# Residue replacements in a nanobody against RanBP2

The target was the RanBD1 domain of the human E3 SUMO-protein ligase RanBP2.

Target sequence: HFEPVVPLPDKIEVKTGEEDEEEFFCNRAKLFRFDVESKEWKERGIGNVKILRHKTSGKIRLLMRREQVLKICANHYISPDMKLTPNAGSDRSFVWHALDYADELPKPEQLAIRFKTPEEAALFKCKFEEAQSILKA

Starting nanobody, numbered sequentially along the chain: ELQLVESGGGLVQAGGSLTVSCAASGFTLSDYLTGWSRQAPGKERELVAAIFFDGVTEYADTVKGRFTISRDNAKNTLYLQMNSLKPEDTAMYYCAKYTSSDDSGYDYWGQGTQVTVSG

All structures and binding effects described here were predicted by computation, and none was measured.

## Variant 1

S101→K + D103→Y / RanBP2: predicted to be strongly unfavorable. In the starting binder's CDR3, the backbone of S101 hydrogen-bonded to target D35, while binder D103 had no stable contact. With these larger side chains the binder could not be placed reliably, so contacts could not show which replacement was responsible. The starting design remained the baseline.

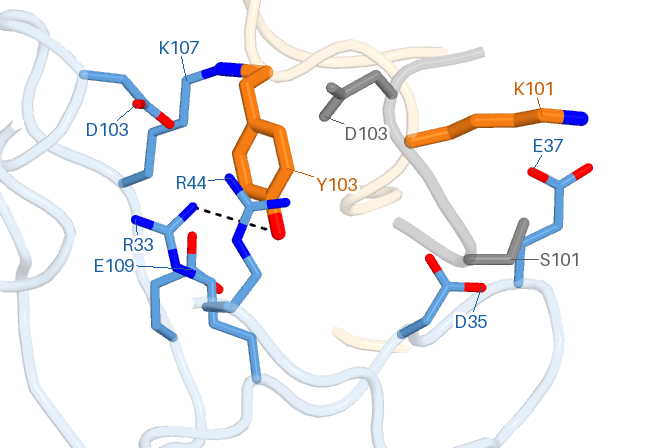
S101→K + D103→Y near target R33, D35 and K107, with the old binder overlaid on the new pose, old side chains in gray, new ones in orange and target residues in blue. These views use one predicted model apiece and draw its polar contacts as dashes; only those that persist from model to model count as bonds in the text.

## Variant 2

Tried S100→W; binding to RanBP2 dropped sharply, per model. The small CDR3 serine had only grazed target F34, D35, K107 and E109. Tryptophan left no dependable binding arrangement, suggesting that its indole ring was too bulky for this space.

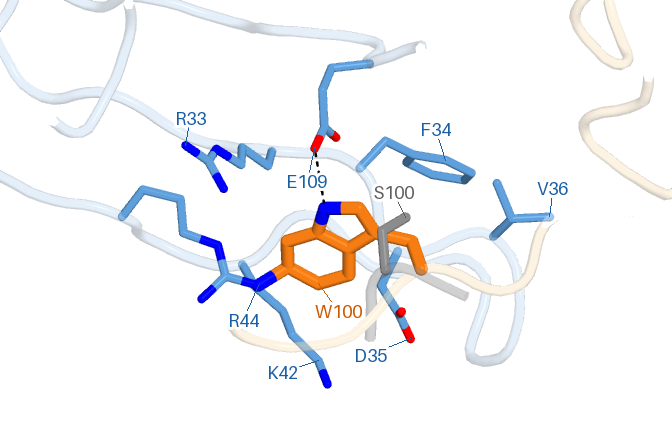
S100→W beside target R33, F34, D35 and V36.

## Variant 3

Binding was evaluated for F52→L + S100→N + S101→I + D102→W, which severely hurt predicted binding. In CDR2, F52 had rested against target H97, P108 and E109, while the replaced CDR3 residues lay near target D35. No trustworthy complex emerged. Either losing the aromatic ring or adding hydrophobic bulk beside a charged surface could have contributed.

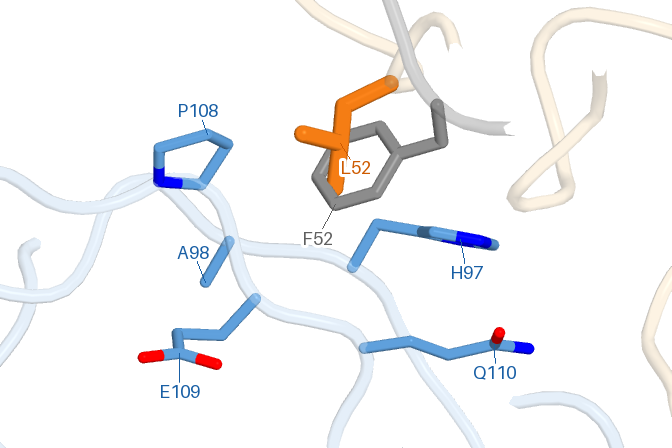
F52→L with target H97, P108, E109 and Q110.

## Variant 4

The binder bearing D54→S + D103→Y was predicted to engage RanBP2 far less tightly than the baseline did. Binder D54 had hydrogen-bonded to target H97, which a shorter, neutral serine might not reach. However, the new placement was uncertain, and D103→Y, also present in variant 1, could equally have been the cause.

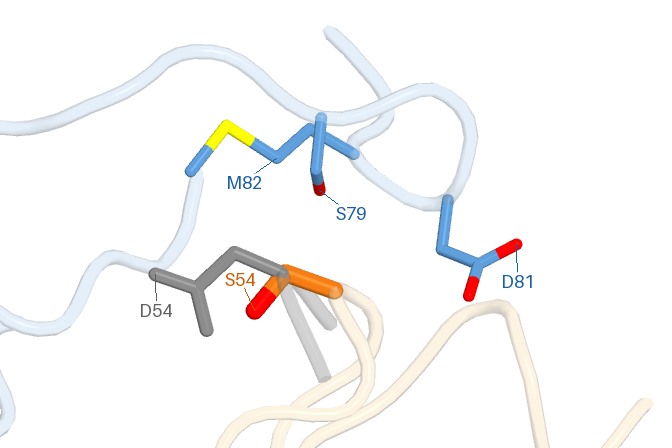
D54→S near target S79, D81 and M82, with the old binder overlaid on the new pose.

## Variant 5

L33→V / RanBP2: predicted to be favorable. The CDR1 leucine had touched target V36 and P108. The shorter valine kept P108, and neighboring binder Y32 took up the contact with V36. In the framework, L47 gained packing against target P108 but lost its packing and backbone hydrogen bond with target Y101, and K64 lost a hydrogen bond to target S79.

A smaller hydrophobic side chain may have let the binder settle more closely around the target proline. This variant became the baseline.

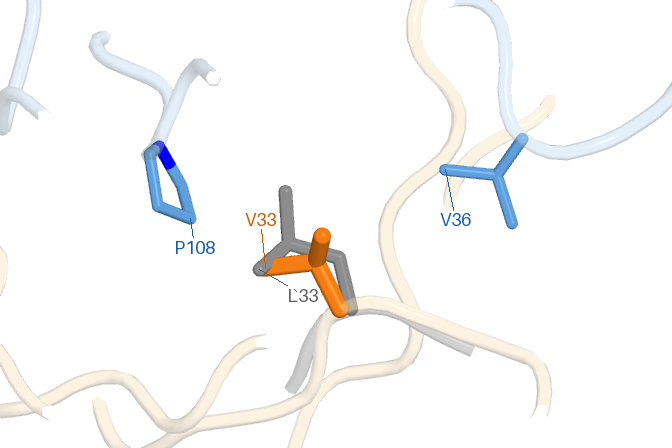
L33→V with target V36 and P108.

## Variant 6

Tried F52→M + T99→E; modelled binding to RanBP2 fell steeply. Binder F52 had covered target H97, P108, E109 and Q110, and binder T99 had touched target E37 while its backbone bonded to target K107. The variant had no reliable placement. Methionine lacked the flat ring, and glutamate might have been repelled by E37, but these effects were not separated.

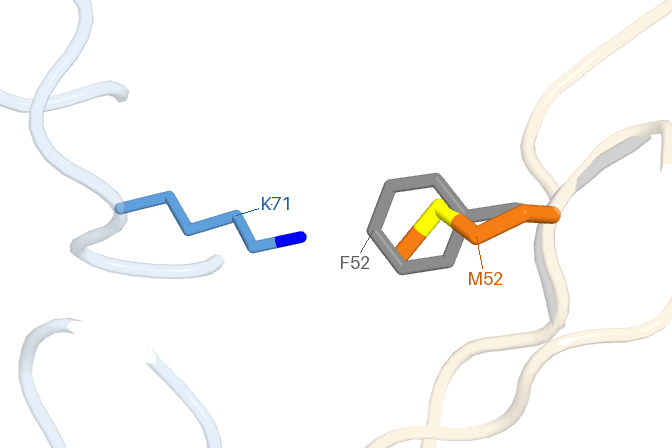
F52→M near target K71, with the old binder overlaid on the new pose.

## Variant 7

Binding was evaluated for F53→P + E58→F, which hurt predicted binding. Proline at binder position 53 contacted target V36, where phenylalanine had contacted F34. Binder F58 removed a negative charge near target D81 and kept target L99, but exchanged H97 for A98.

Framework L47 lost target L99, P106 and K107. That loss may have outweighed new polar contacts, including a salt bridge from binder D31 to target K39. Neither replacement was kept.

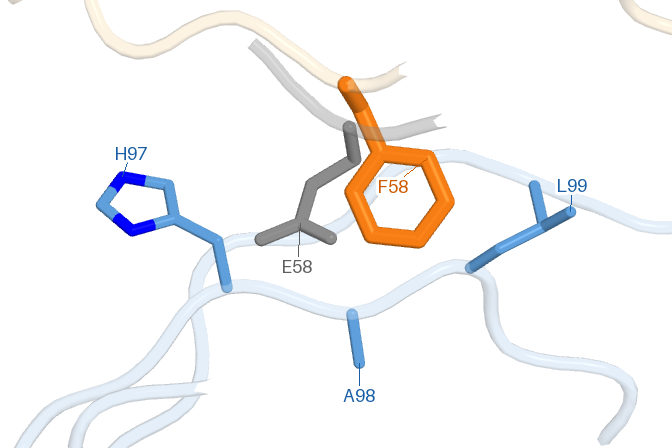
E58→F with target H97, A98 and L99.

## Variant 8

The binder bearing V56→Y + T99→Q was expected to engage RanBP2 less tightly than the baseline did. Binder Y56 still lay against target H97, and Q99 added a hydrogen bond to target E37. However, H97 lost its hydrogen bond with binder D54 and its packing with binder E58. The larger tyrosine may have disturbed this CDR2 cluster, although it was not tested alone.

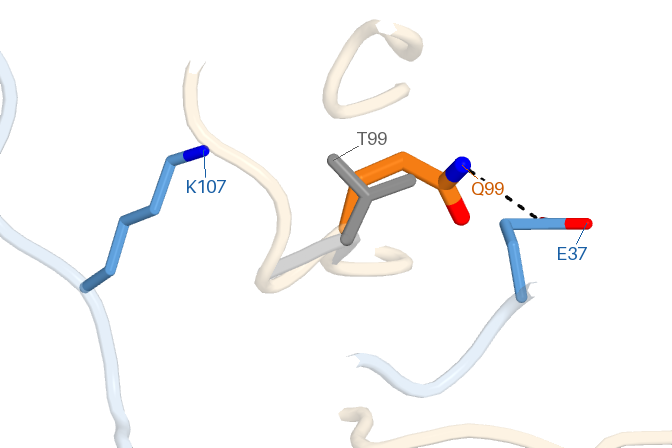
T99→Q with target E37 and K107.

## Variant 9

F52→V / RanBP2: computed to be strongly unfavorable. Replacing only the ring that spanned target H97, P108, E109 and Q110 was enough to leave the binder without a credible placement. Valine is hydrophobic too, so the position probably needed the reach and flat face of phenylalanine.

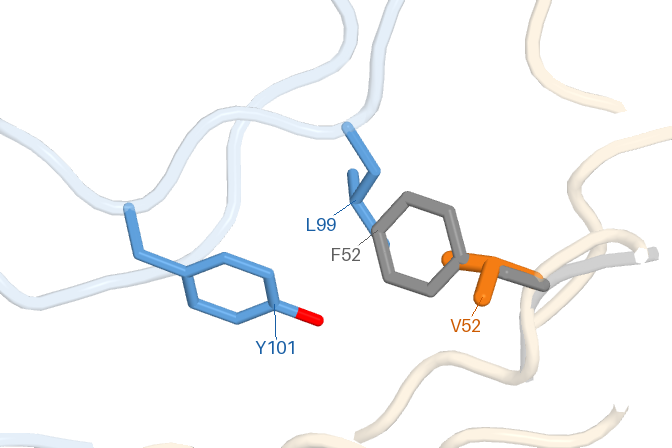
F52→V near target L99 and Y101, with the old binder overlaid on the new pose.

## Variant 10

Tried Y32→R + V33→Y + F52→Y + Y59→W; binding to RanBP2 dropped heavily, per model. In the baseline, binder Y32 met target V36, V33 and F52 shared target P108, and Y59 brushed target L99. The new complex was too uncertain to interpret. Crowding around P108 was plausible, but tyrosine at position 52 could not be judged separately.

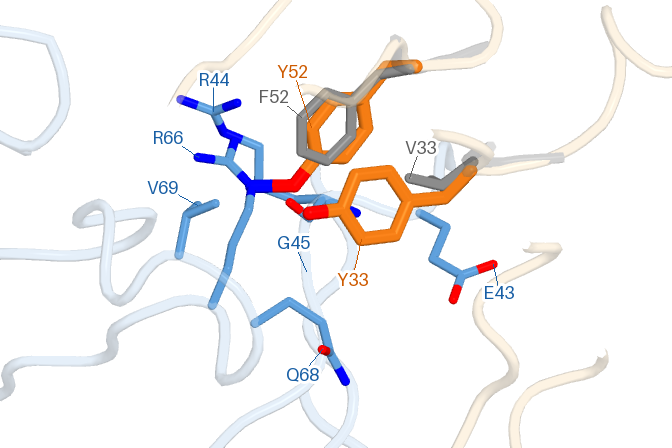
F52→Y + V33→Y near target R44, R66 and Q68, with the old binder overlaid on the new pose.

## Variant 11

Binding was evaluated for V33→F + A50→M + Y59→I + T99→H, which greatly hurt computed binding. Binder V33 and A50 had both presented small side chains to target P108. Enlarging them may have filled the space that the proline occupied. With no well-defined complex, effects from binder positions 59 and 99 could not be excluded.

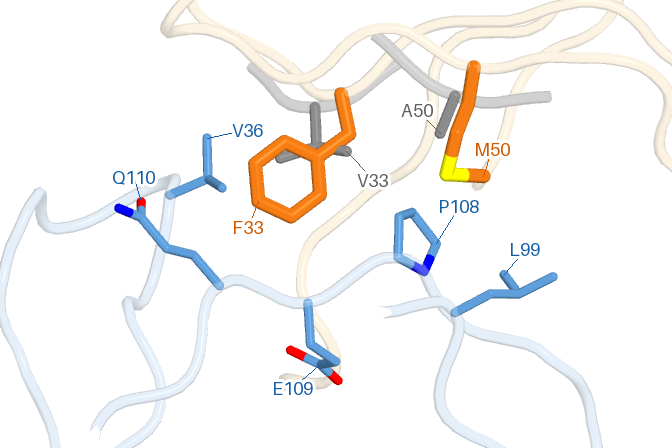
V33→F + A50→M with target V36, L99 and P108.

## Variant 12

The binder bearing V56→G + E58→F was modelled as engaging RanBP2 much less tightly than the baseline did. Both original residues had leaned on target H97, and no convincing arrangement survived their replacement. Variant 7 had retained a defined interface with F58, which cast suspicion on glycine's missing side chain and greater flexibility without isolating them.

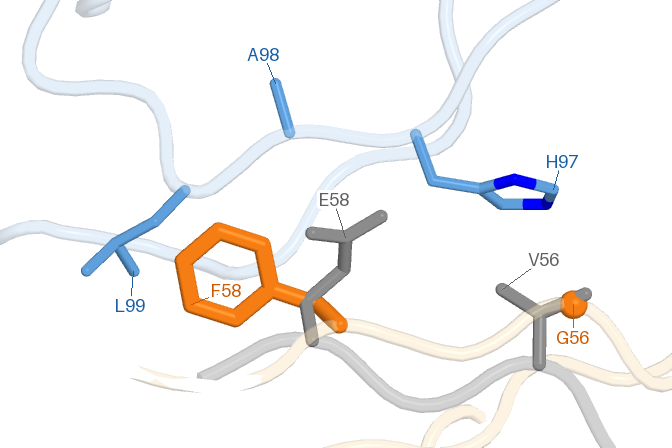
E58→F + V56→G with target H97, A98 and L99.

## Variant 13

D54→V + S101→H / RanBP2: predicted to be unfavorable. Binder H101 went well beyond serine's glancing contacts, lying against target R33, D103, K107 and E109 and hydrogen-bonding to E109. Valine, however, could not preserve the hydrogen bond from binder D54 to target H97, and binder K64 lost its salt bridge to target D81. The gains in CDR3 apparently did not repay the losses elsewhere.

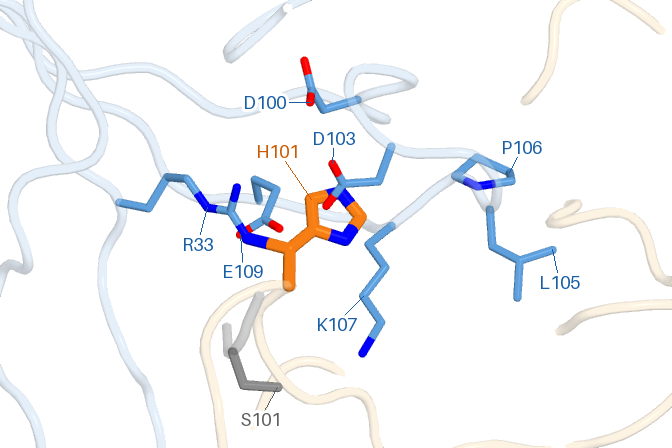
S101→H with target R33, D103, K107 and E109.

## Variant 14

Tried E58→V + S100→T; binding to RanBP2 rose greatly, per model. Binder V58 removed the like-charge pairing with target D81, kept target H97 and L99, and added A98. Binder S100 had hydrogen-bonded to the backbone of target F34. T100 instead bonded to target D35 and the V36 backbone, packed against both residues, and reached target R33 through its own backbone.

Binder D107 lost its salt bridge to target K107, and L47 lost target P106 and K107. Charge relief and a closer CDR3 fit probably outweighed this, though their shares were unknown. This variant became the baseline.

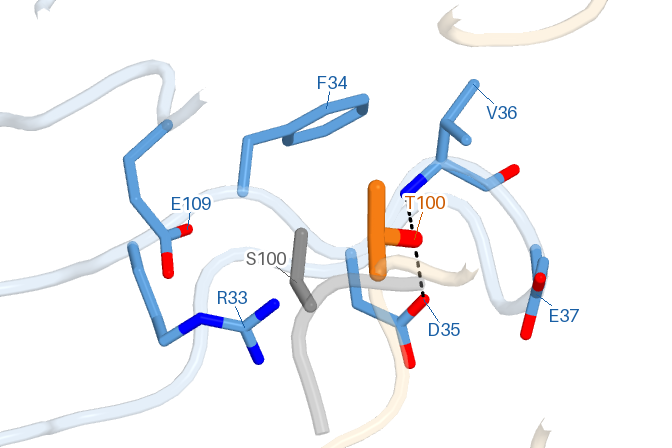
S100→T with target R33, F34, D35 and V36.

## Variant 15

Binding was evaluated for T100→N, which hurt modelled binding. Asparagine hydrogen-bonded to target R33 and D35 but lost both the packing and the backbone bond with target V36. Binder F53 also lost V36. Threonine's compact pairing of hydroxyl and methyl groups seemed to suit this stretch better than a longer amide, and T100 was kept.

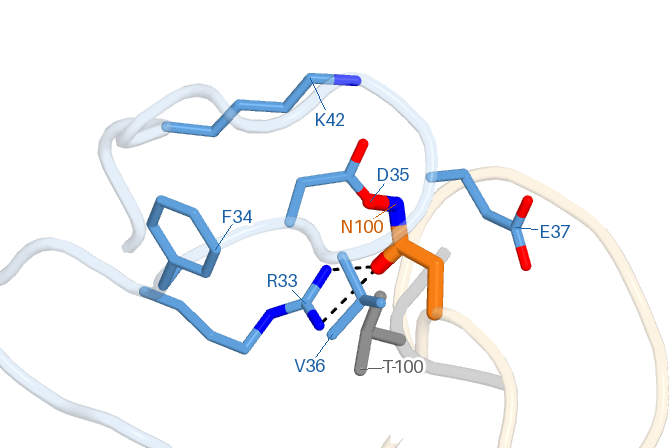
T100→N with target R33, D35 and V36.

## Variant 16

The binder bearing L29→I + T99→S + S104→D + Y106→R was predicted to engage RanBP2 less tightly than the baseline did. Binder positions 29, 104 and 106 had no persistent contacts before or after, and position 99 merely shifted a faint contact from target E37 to K107.

The cost appeared indirect. Binder K97 gained a salt bridge to target E37, but T100 lost its hydrogen bond to target D35, and binder D102 approached the like-charged target D103. The baseline was unchanged.

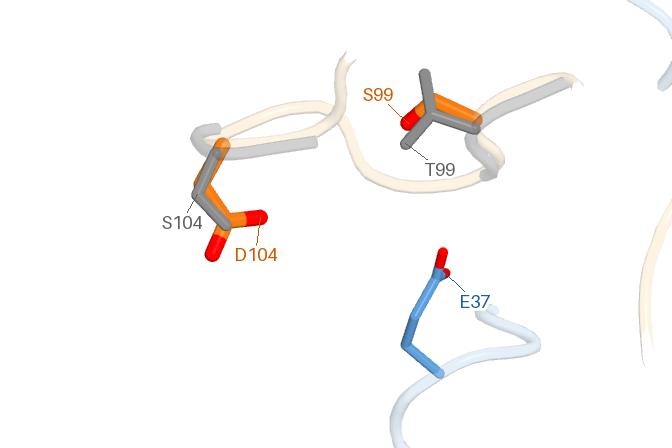
T99→S + S104→D with target E37.

## Variant 17

F53→A + T57→I + T99→D + T100→S / RanBP2: essentially no predicted effect. Binder A53 kept target V36 but gave up F34 and Q110, and position 57 stayed out of contact. Binder D99 gained a backbone bond to target K107 while placing its charge near target D35 and E37.

Binder S100 still offered a hydroxyl and bonded to target D35 and the F34 and V36 backbones. Gains and losses may have cancelled, and these replacements were not carried forward.

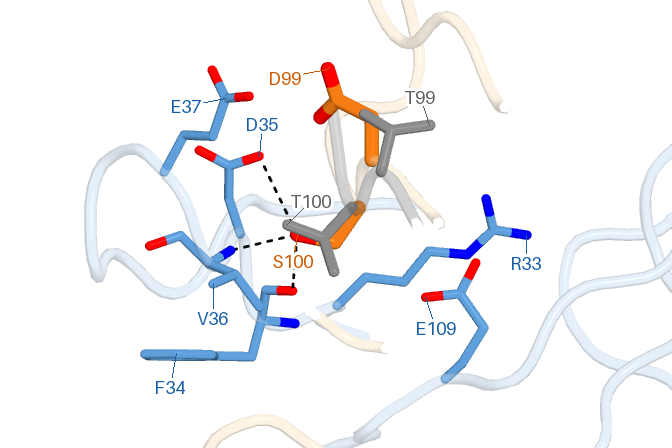
T100→S + T99→D with target F34, D35, V36 and E37.

## Variant 18

Tried L29→I + F53→P + T99→S + S104→D; binding to RanBP2 rose slightly, per model. Binder P53 kept target V36 while losing F34 and Q110, S99 skimmed target K107, and I29 and D104 made no lasting contact. These contacts did not explain the small gain.

Compared with variant 16, this binder had proline at position 53 and retained Y106, so either difference could have mattered. It became the baseline.

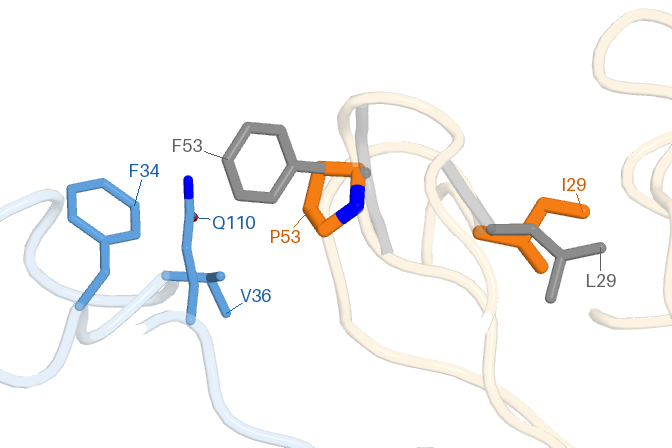
F53→P + L29→I with target F34, V36 and Q110.

## Final design and the target's preferences

Variant 18 was the best design overall, with far better predicted binding than the start and a confidently modelled interface. It carried L29→I + L33→V + F53→P + E58→V + T99→S + S100→T + S104→D.

Final sequence: ELQLVESGGGLVQAGGSLTVSCAASGFTISDYVTGWSRQAPGKERELVAAIFPDGVTVYADTVKGRFTISRDNAKNTLYLQMNSLKPEDTAMYYCAKYSTSDDDGYDYWGQGTQVTVSG

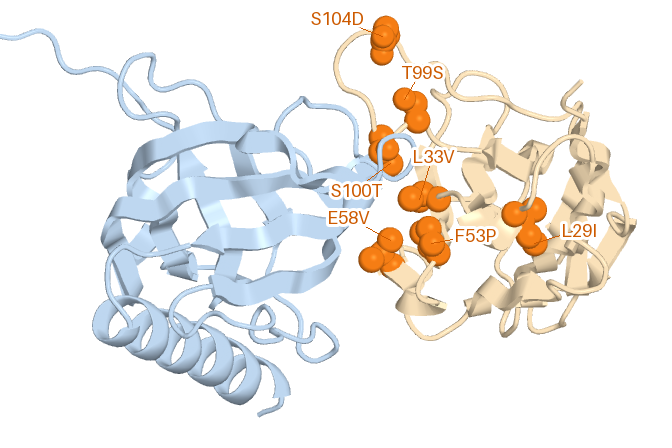
The final complex, with the target in pale blue, the binder in pale orange and side chains that differ from the start as orange spheres.

The predictions favored a hydrophobic cradle for target P108, formed by small binder residues V33 and A50 alongside L47, F52 and Y98. Phenylalanine at position 52 also reached target H97, E109 and Q110, and every variant that replaced it fared far worse. Around target H97, the favored binder had a hydrogen-bonding aspartate at 54 and compact valines at 56 and 58, leaving no acid at 58 to oppose target D81.

Along target R33 to V36, the predictions favored a small hydroxyl-bearing residue at binder position 100, with threonine in the best design. Binder position 53 could do without an aromatic ring in some combinations. Salt bridges completed the final interface, from binder K97 to target E37 and from binder D102 to target R33 and R44, although D102 also lay near the like-charged target D103.

The predictions disfavored valine at binder position 52 and tryptophan or asparagine at 100. With less certainty, because those replacements came in combinations, they also argued against bulky residues at 33, 50, 56, 58 and 101, glycine at 56, and loss of D54.